A tryptophan on a β-strand, near an aspartate and a long loop, marks the site examined here on the addiction module toxin RelE from Gammaproteobacteria. The binder is a nanobody of 119 residues. Every structure and every statement about binding below comes from computation, and none from measurement.

The target sequence is MRVFITDDFAKFMSKTLLSNADIMQVAAEVNSGLFDADLGGVLKKRIGAKGISKRDANRSIIALKRDDRIYFIDGWRKADVSKTGKEIPDKLLDAYRLVGRSLLAANEQQIQKDIQAGLLIEVGSER

The starting nanobody is QVQLVESGGGLVQAGGSLRLSCAASGYTDSIFIMGWYRQAPGKERELVAGIFTSSGSAYYADSVKGRFTISRDNAKNTVYLQMNSLKPEDTAVYYCAAFTRRGGFSDYWGQGTQVTVSS

Structure prediction before any mutation:
Amino acid sequence: MRVFITDDFAKFMSKTLLSNADIMQVAAEVNSGLFDADLGGVLKKRIGAKGISKRDANRSIIALKRDDRIYFIDGWRKADVSKTGKEIPDKLLDAYRLVGRSLLAANEQQIQKDIQAGLLIEVGSER
Amino acid sequence: QVQLVESGGGLVQAGGSLRLSCAASGYTDSIFIMGWYRQAPGKERELVAGIFTSSGSAYYADSVKGRFTISRDNAKNTVYLQMNSLKPEDTAVYYCAAFTRRGGFSDYWGQGTQVTVSS
């Protein structure tokens, strides 16, 4: 299983104190089919602290999966999207699907180019 | 509140080029994605290209990949769509869109700019 995050998702992780270990655990759950919604290949998953539920701990993330690759492309805290009943607009979902088609079609050369450009980070490749 | 103003549309011969601009004003700090959509007569509005405002990562519909380039001037809150090798099938009203999350998900749209590609 290979796990990638976008630069935007890395900023979300830093702001919300999510570690690489946390994200590797979320990726294992996604890989096993544990996510809250499949929105036409765009996977939405809610994450929180295990055994402790606080408003600030509740987060939603957008993941993409193909074979052994998991990409995290966006995320937000529930508090940052404070309006109740707001769903992802259909036209925003189109944008996530477009990102998904592009990332999931990339070969290894394009993946490494995106990493060199700082647009992607591979999680768990650290030494 | 975000306002979007498109410009740069017009009539062009097939094989030609146009550059669209979209200037964002108002409360622009919470914009996290900007994009270009188009709507041909009798068809649904479709996404053409999108860009994440923080990373600058850009993504394209298959029908325009290799011909269109989206870019962003962060200092001016302006996105551009460079459209090359235009085809009659690209004829549509082109809309700029911006998406925000603060205070709930919201989308903002320009009034559109007509692009007409003659054979």
């Amino acid at each position: 299983m290979r796990v990638f995050i976008t630069d935007d998702f890395a900023k979300f992780m830093s702001k919300t104190l999510l570690s690489n270990a946390d994200i590797m655990q979320v990726a294992a759950e996604v890989n096993s089919g544990l996510f809250d919604a499949d929105l036409g290949g765009v996977l939405k998953k809610r994450i929180g602290a295990k055994g402790i539920s606080k408003r600030d701990a509740n987060r939603s993330i957008i993941a993409l999966k193909r074979d052994d690759r998991i990409y995290f492309i966006d995320g937000w805290r529930k508090a940052d999207v404070s309006k109740t009943g707001k769903e992802i607009p259909d036209k925003l979902l189109d944008a996530y699907r477009l990102v998904g088609r592009s990332l999931l079609a990339a070969n290894e050369q394009q993946i490494q180019k995106d990493i060199q450009a700082g647009l992607l980070i591979e999680v768990g490749s650290e030494r | 509140q975000v306002q979007l103003v498109e410009s740069g549309g017009g009539l062009v011969q097939a094989g030609g080029s146009l550059r669209l601009s979209c200037a964002a004003s108002g409360y622009t700090d919470s914009i996290f994605i900007m994009g270009w959509y188009r709507q041909a007569p009798g068809k649904e509005r479709e996404l053409v290209a999108g860009i994440f405002t923080s990373s600058g990562s850009a993504y394209y519909a298959d029908s325009v990949k290799g011909r269109f380039t989206i870019s962003r001037d962060n200092a001016k809150n302006t996105v551009y769509l460079q459209m090359n090798s235009l085809k009659p099938e690209d004829t549509a009203v082109y809309y700029c869109a911006a998406f925000t999350r603060r205070g709930g998900f919201s989308d903002y749209w320009g009034q559109g700019t007509q692009v007409t590609v003659s054979s």

Residues are numbered sequentially along each chain, without an antibody numbering scheme. In the starting model, the binder's CDR3 places R101 and F105 against that tryptophan, the target's W76. CDR2 reaches the target's D8 and V99, while the nanobody framework meets the helix running from K91 through L98. Each variant is compared with the parent, meaning the best design so far.

What happens when CDR2 receives F52P/S55D? The pair is predicted to be severely damaging. In the parent, F52 rests against the target's D8 and V99, and S55 hydrogen-bonds to D8. The variant cannot be placed on the target with confidence. Proline removes the aromatic ring, and aspartate would bring a negative charge close to D8, so either could be responsible.

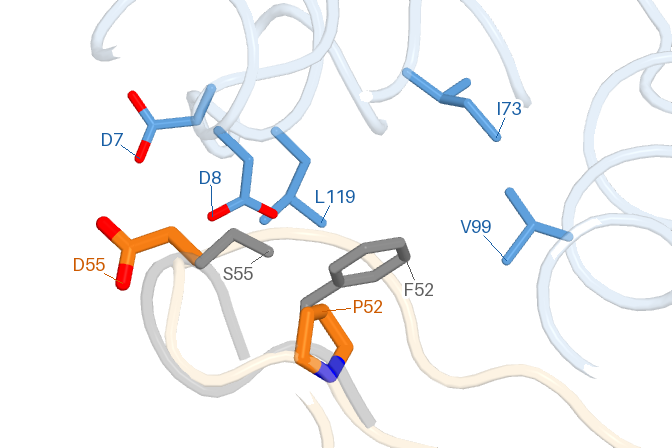
F52P/S55D, laid onto the parent's pose near the target's D7, D8 and V99, with old side chains in gray, new ones in orange and target residues in blue. These views use one predicted model apiece and draw its polar contacts as dashes; a bond that most other predictions lack is treated as absent in the text.

How does the conservative CDR3 substitution D107E fare? It is predicted to be advantageous, and this variant becomes the parent. D107 has no consistent contact with the target, whereas E107 just reaches the target's P89 and K91. The extra methylene may bring the negative charge nearer the lysine, though no salt bridge is seen. Elsewhere, the binder's S55 gains contact with the target's D7 and a backbone hydrogen bond to D8.

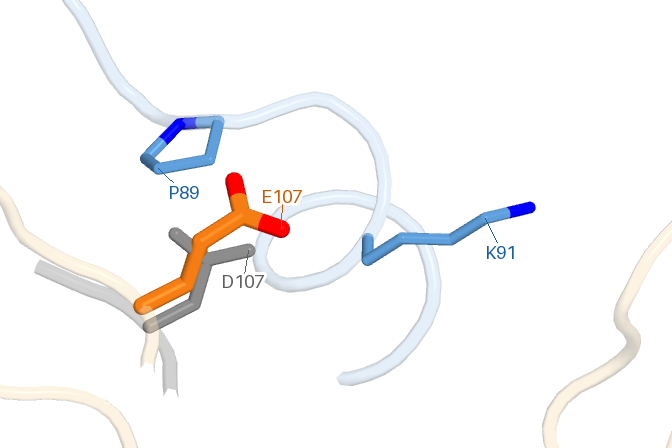
D107E beside the target's P89 and K91.

What does F105L do in the same loop? The prediction is that it is strongly damaging. The binder's F105 lies among the target's W76, V81, E87, I88, P89 and L92. Leucine keeps W76, I88 and L92 but loses the rest. The binder's R101 also slips off W76 and V81, and S55 loses its backbone bond to D8. Hydrophobicity alone seems insufficient: this broad pocket probably needs a large, flat ring to fill it.

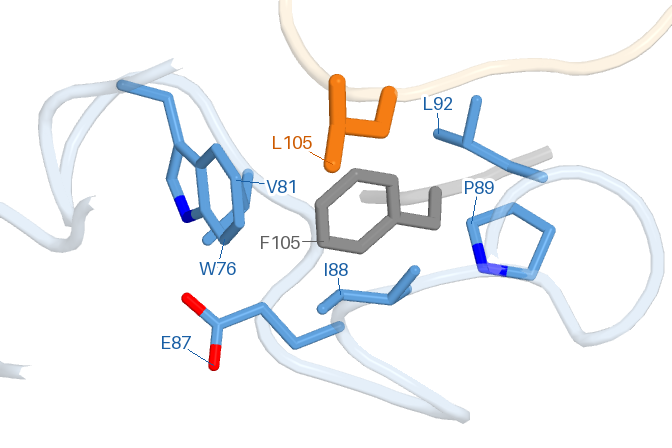
F105L among the target's W76, V81, E87, I88, P89 and L92.

And R101N, a few residues earlier in CDR3? This substitution is predicted to be highly damaging. The parent's arginine forms a salt bridge with the target's D74, hydrogen-bonds to the backbone of G75, and lies against W76 and V81. With asparagine, no reliable binding pose emerges. A short, neutral amide presumably cannot supply both the reach and the positive charge.

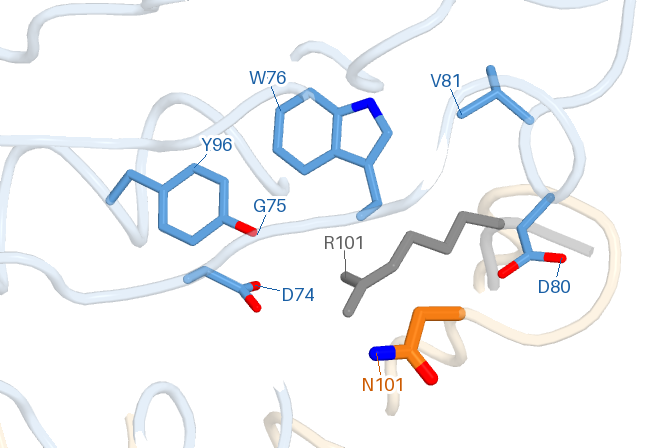
R101N near the target's D74, G75, W76 and V81.

What follows from F32A/S54H, which alters CDR1 and CDR2 together? A severely damaging effect is predicted. The binder's F32 normally touches the target's L92, while S54 hydrogen-bonds to D8 and has a backbone hydrogen bond with K11. The variant's placement is uncertain. Alanine may leave a gap and histidine may crowd the helix, but their effects cannot be separated.

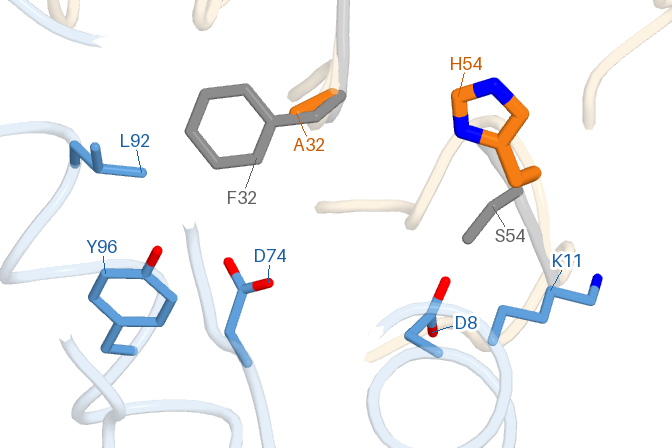
F32A/S54H, laid onto the parent's pose near the target's D8, K11 and L92.

How does CDR3 respond to R101M/G103H? The combination is predicted to be very damaging, and it yields no dependable pose. Methionine retains much of arginine's length but cannot form the salt bridge to the target's D74. Histidine adds bulk where G103 only grazes the target's D80 and S82. Loss of charge would fit the R101N result, although the histidine may contribute too.

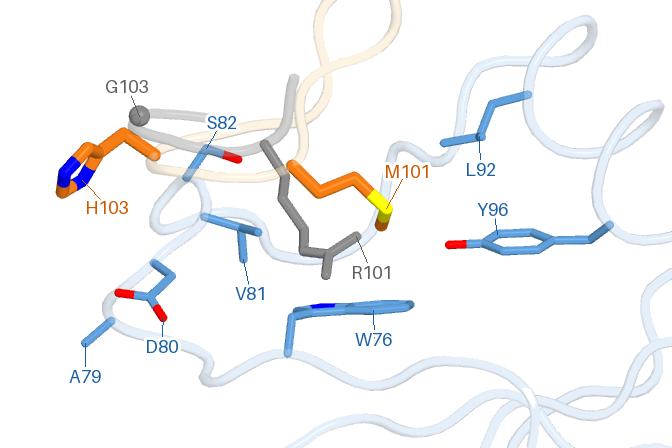
R101M/G103H, laid onto the parent's pose near the target's W76, D80, V81 and S82.

What about G104L, at the neighboring glycine? On its own, it is predicted to be strongly damaging. G104 brushes the target's D80, V81 and S82, and leucine makes fuller contact with S82. Yet the binder's R101 loses the target's V81, F105 loses I88, and framework L47 loses A95. Glycine probably allows a close approach or backbone shape that leucine disturbs, so a local gain can come with losses across the interface.

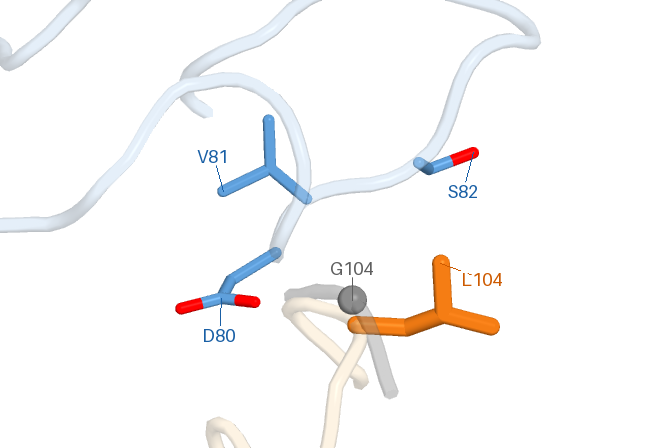
G104L by the target's D80, V81 and S82, with the parent laid onto the variant's pose.

Where does F32H/Y59I lead? This pair is predicted to be heavily damaging. In the parent, F32 meets the target's L92, and Y59 of CDR2 covers L98, V99 and S102 along a helix. The variant finds no convincing pose. Histidine is more polar than phenylalanine, and isoleucine lacks tyrosine's broad face, so either might weaken the predicted packing.

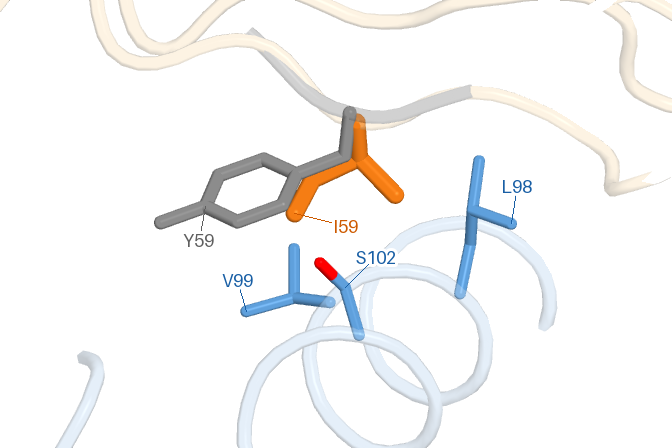
Y59I, laid onto the parent's pose beside the target's L98, V99 and S102.

Can an aromatic ring serve in R101Y? The substitution is predicted to be severely damaging. Tyrosine could in principle stack against the target's W76, but it offers no positive charge to D74, and the model cannot settle on a pose. Like asparagine and methionine, it points to a need for arginine's combination of length and charge.

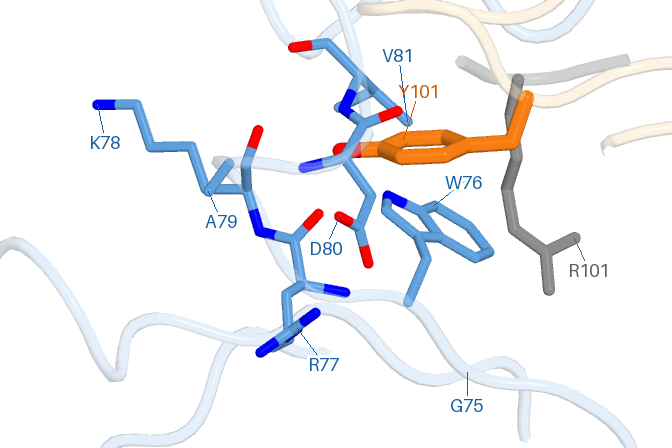
R101Y, laid onto the parent's pose near the target's G75, W76 and V81.

What is the effect of F32P/G103T? Together they are predicted to be highly damaging, leaving the binder's position unresolved. Proline removes the ring that touches the target's L92 and constrains the CDR1 backbone. Threonine puts a branched side chain where glycine skims the target's D80 and S82. Both are plausible causes, and neither is tested alone.

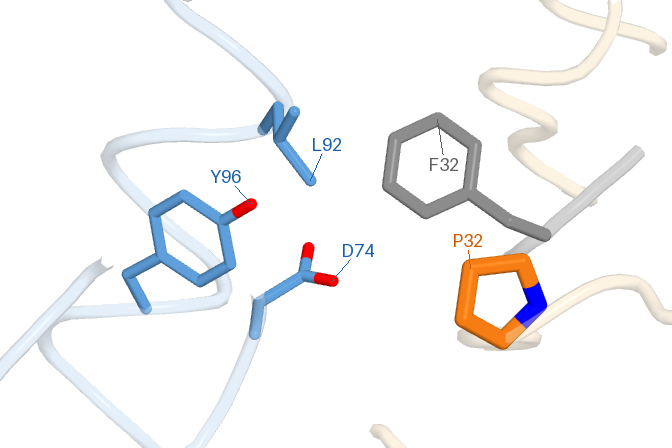
F32P near the target's D74, L92 and Y96.

How do two aromatic positions take F52Y/F105L? The predicted result is strongly damaging. The binder's Y52 keeps the target's V99 but loses D8. L105 again holds only W76, I88 and L92, and R101 loses V81. Since F105L is very damaging in the predictions by itself, this variant says little about tyrosine at 52.

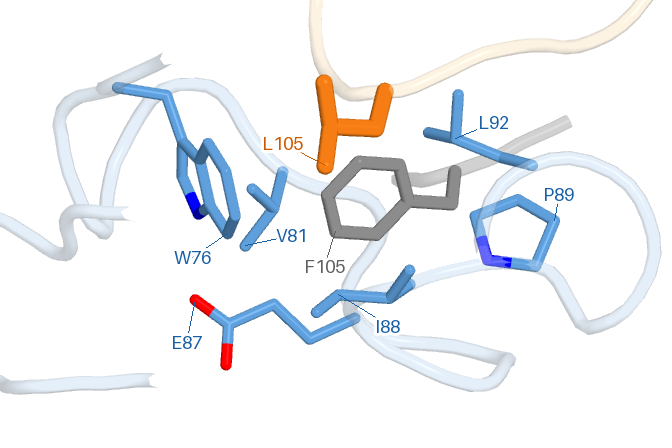
F105L in the pocket formed by the target's W76, V81, E87, I88, P89 and L92.

What comes of F32W/G104D? The pair is predicted to be very damaging, and no trustworthy pose is found. Tryptophan may be too large for the space beside the target's L92. Aspartate replaces a flexible glycine and would put a negative charge near the target's D80. G104L suggests that losing this glycine could be enough, but the blame cannot be assigned.

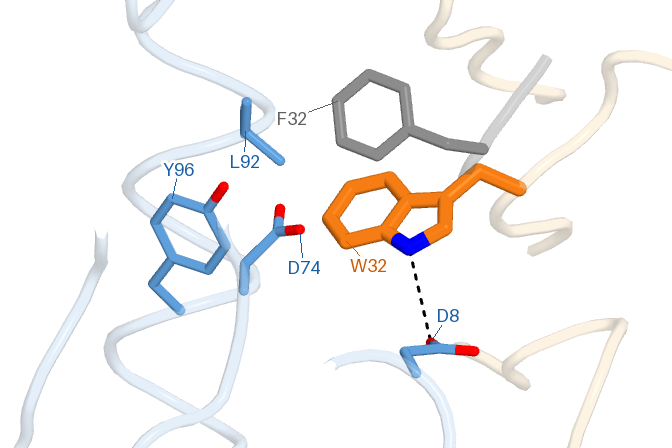
F32W near the target's D8, D74, L92 and Y96.

And G50S/S106Y, in CDR2 and CDR3? This pair is predicted to be strongly advantageous and becomes the parent, retaining D107E. Neither original residue contacts the target consistently. Now S50 lightly touches the target's L98, and Y106 just reaches T84 in the loop. The binder's I33 gains contact with the target's A95, while S54 loses its hydrogen bond to D8. These modest changes do not readily explain so large a gain. The new side chains may steady the binder's loops, but neither can be credited separately.

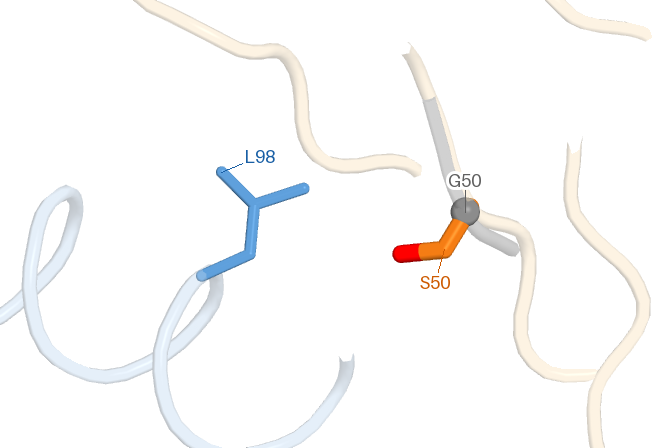
G50S beside the target's L98.

What changes with T53I/T100V? These substitutions are predicted to be tolerated, with essentially no net effect, and the parent stays. Neither position, in CDR2 or CDR3, makes lasting contact with the target before or after, which probably explains why losing the hydroxyls matters little. Elsewhere, the binder's G103 gains a backbone-to-backbone hydrogen bond with the target's K83, and I33 loses A95.

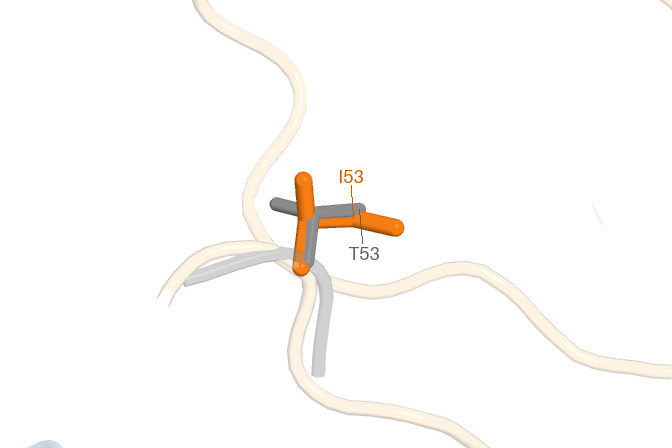
T53I, with no target residue close enough to be drawn.

How does the interface receive F32Y/F105W? The variant is predicted to be tolerated, about level with the parent, and is not carried forward. Y32 still touches the target's L92. W105 keeps W76, V81, E87, I88, P89 and L92, but gives up the contact with K86 and the backbone bond to G85 that F105 makes in this parent. The binder's G103 gains a backbone bond to the target's K83, E107 settles against P89, and I33 loses A95. Unlike leucine, tryptophan appears broad enough to span the pocket.

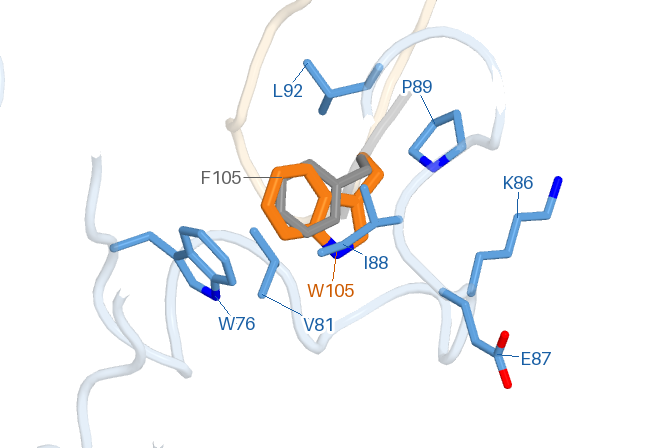
F105W among the target's W76, V81, K86, E87, I88, P89 and L92.

The best design overall carries G50S/S106Y/D107E. It is predicted to be far better than the starting nanobody, with a confidently modelled interface.

Its sequence is QVQLVESGGGLVQAGGSLRLSCAASGYTDSIFIMGWYRQAPGKERELVASIFTSSGSAYYADSVKGRFTISRDNAKNTVYLQMNSLKPEDTAVYYCAAFTRRGGFYEYWGQGTQVTVSS

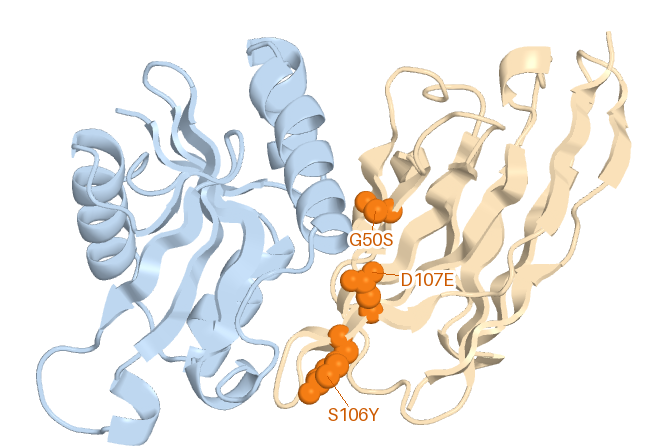
The final complex, with the target in pale blue, the binder in pale orange, and the side chains that differ from the start as orange spheres.

What, then, does this target want from a binder? The predictions favor a CDR3 with arginine at 101, pairing with the target's D74 and lying against W76, and a large aromatic at 105, filling the pocket between W76, I88 and L92. They favor keeping glycine at 104 and, less certainly, at 103. In the final model, both form backbone hydrogen bonds with the target's D80.

Along the target's K91 to S102 helix, the favored design offers hydrophobic and aromatic side chains: F32, I33, F52, Y59 and F99, supported by framework Y37, L47 and W109. The binder's Y37 and R45 also hydrogen-bond with K91, while small, polar S54 and S55 meet the target's K11 and D8. Position 32 appears to accept phenylalanine or tyrosine, though its replacements are only ever tested in pairs.

The predicted gains come from the edges of the interface, with glutamate at 107 and the combination of serine at 50 and tyrosine at 106. The predictions argue against neutral residues at 101, a smaller aliphatic residue at 105 and bulk at 104. More tentatively, they discourage proline at 32 or 52 and acidic side chains facing the target's D8 or D80.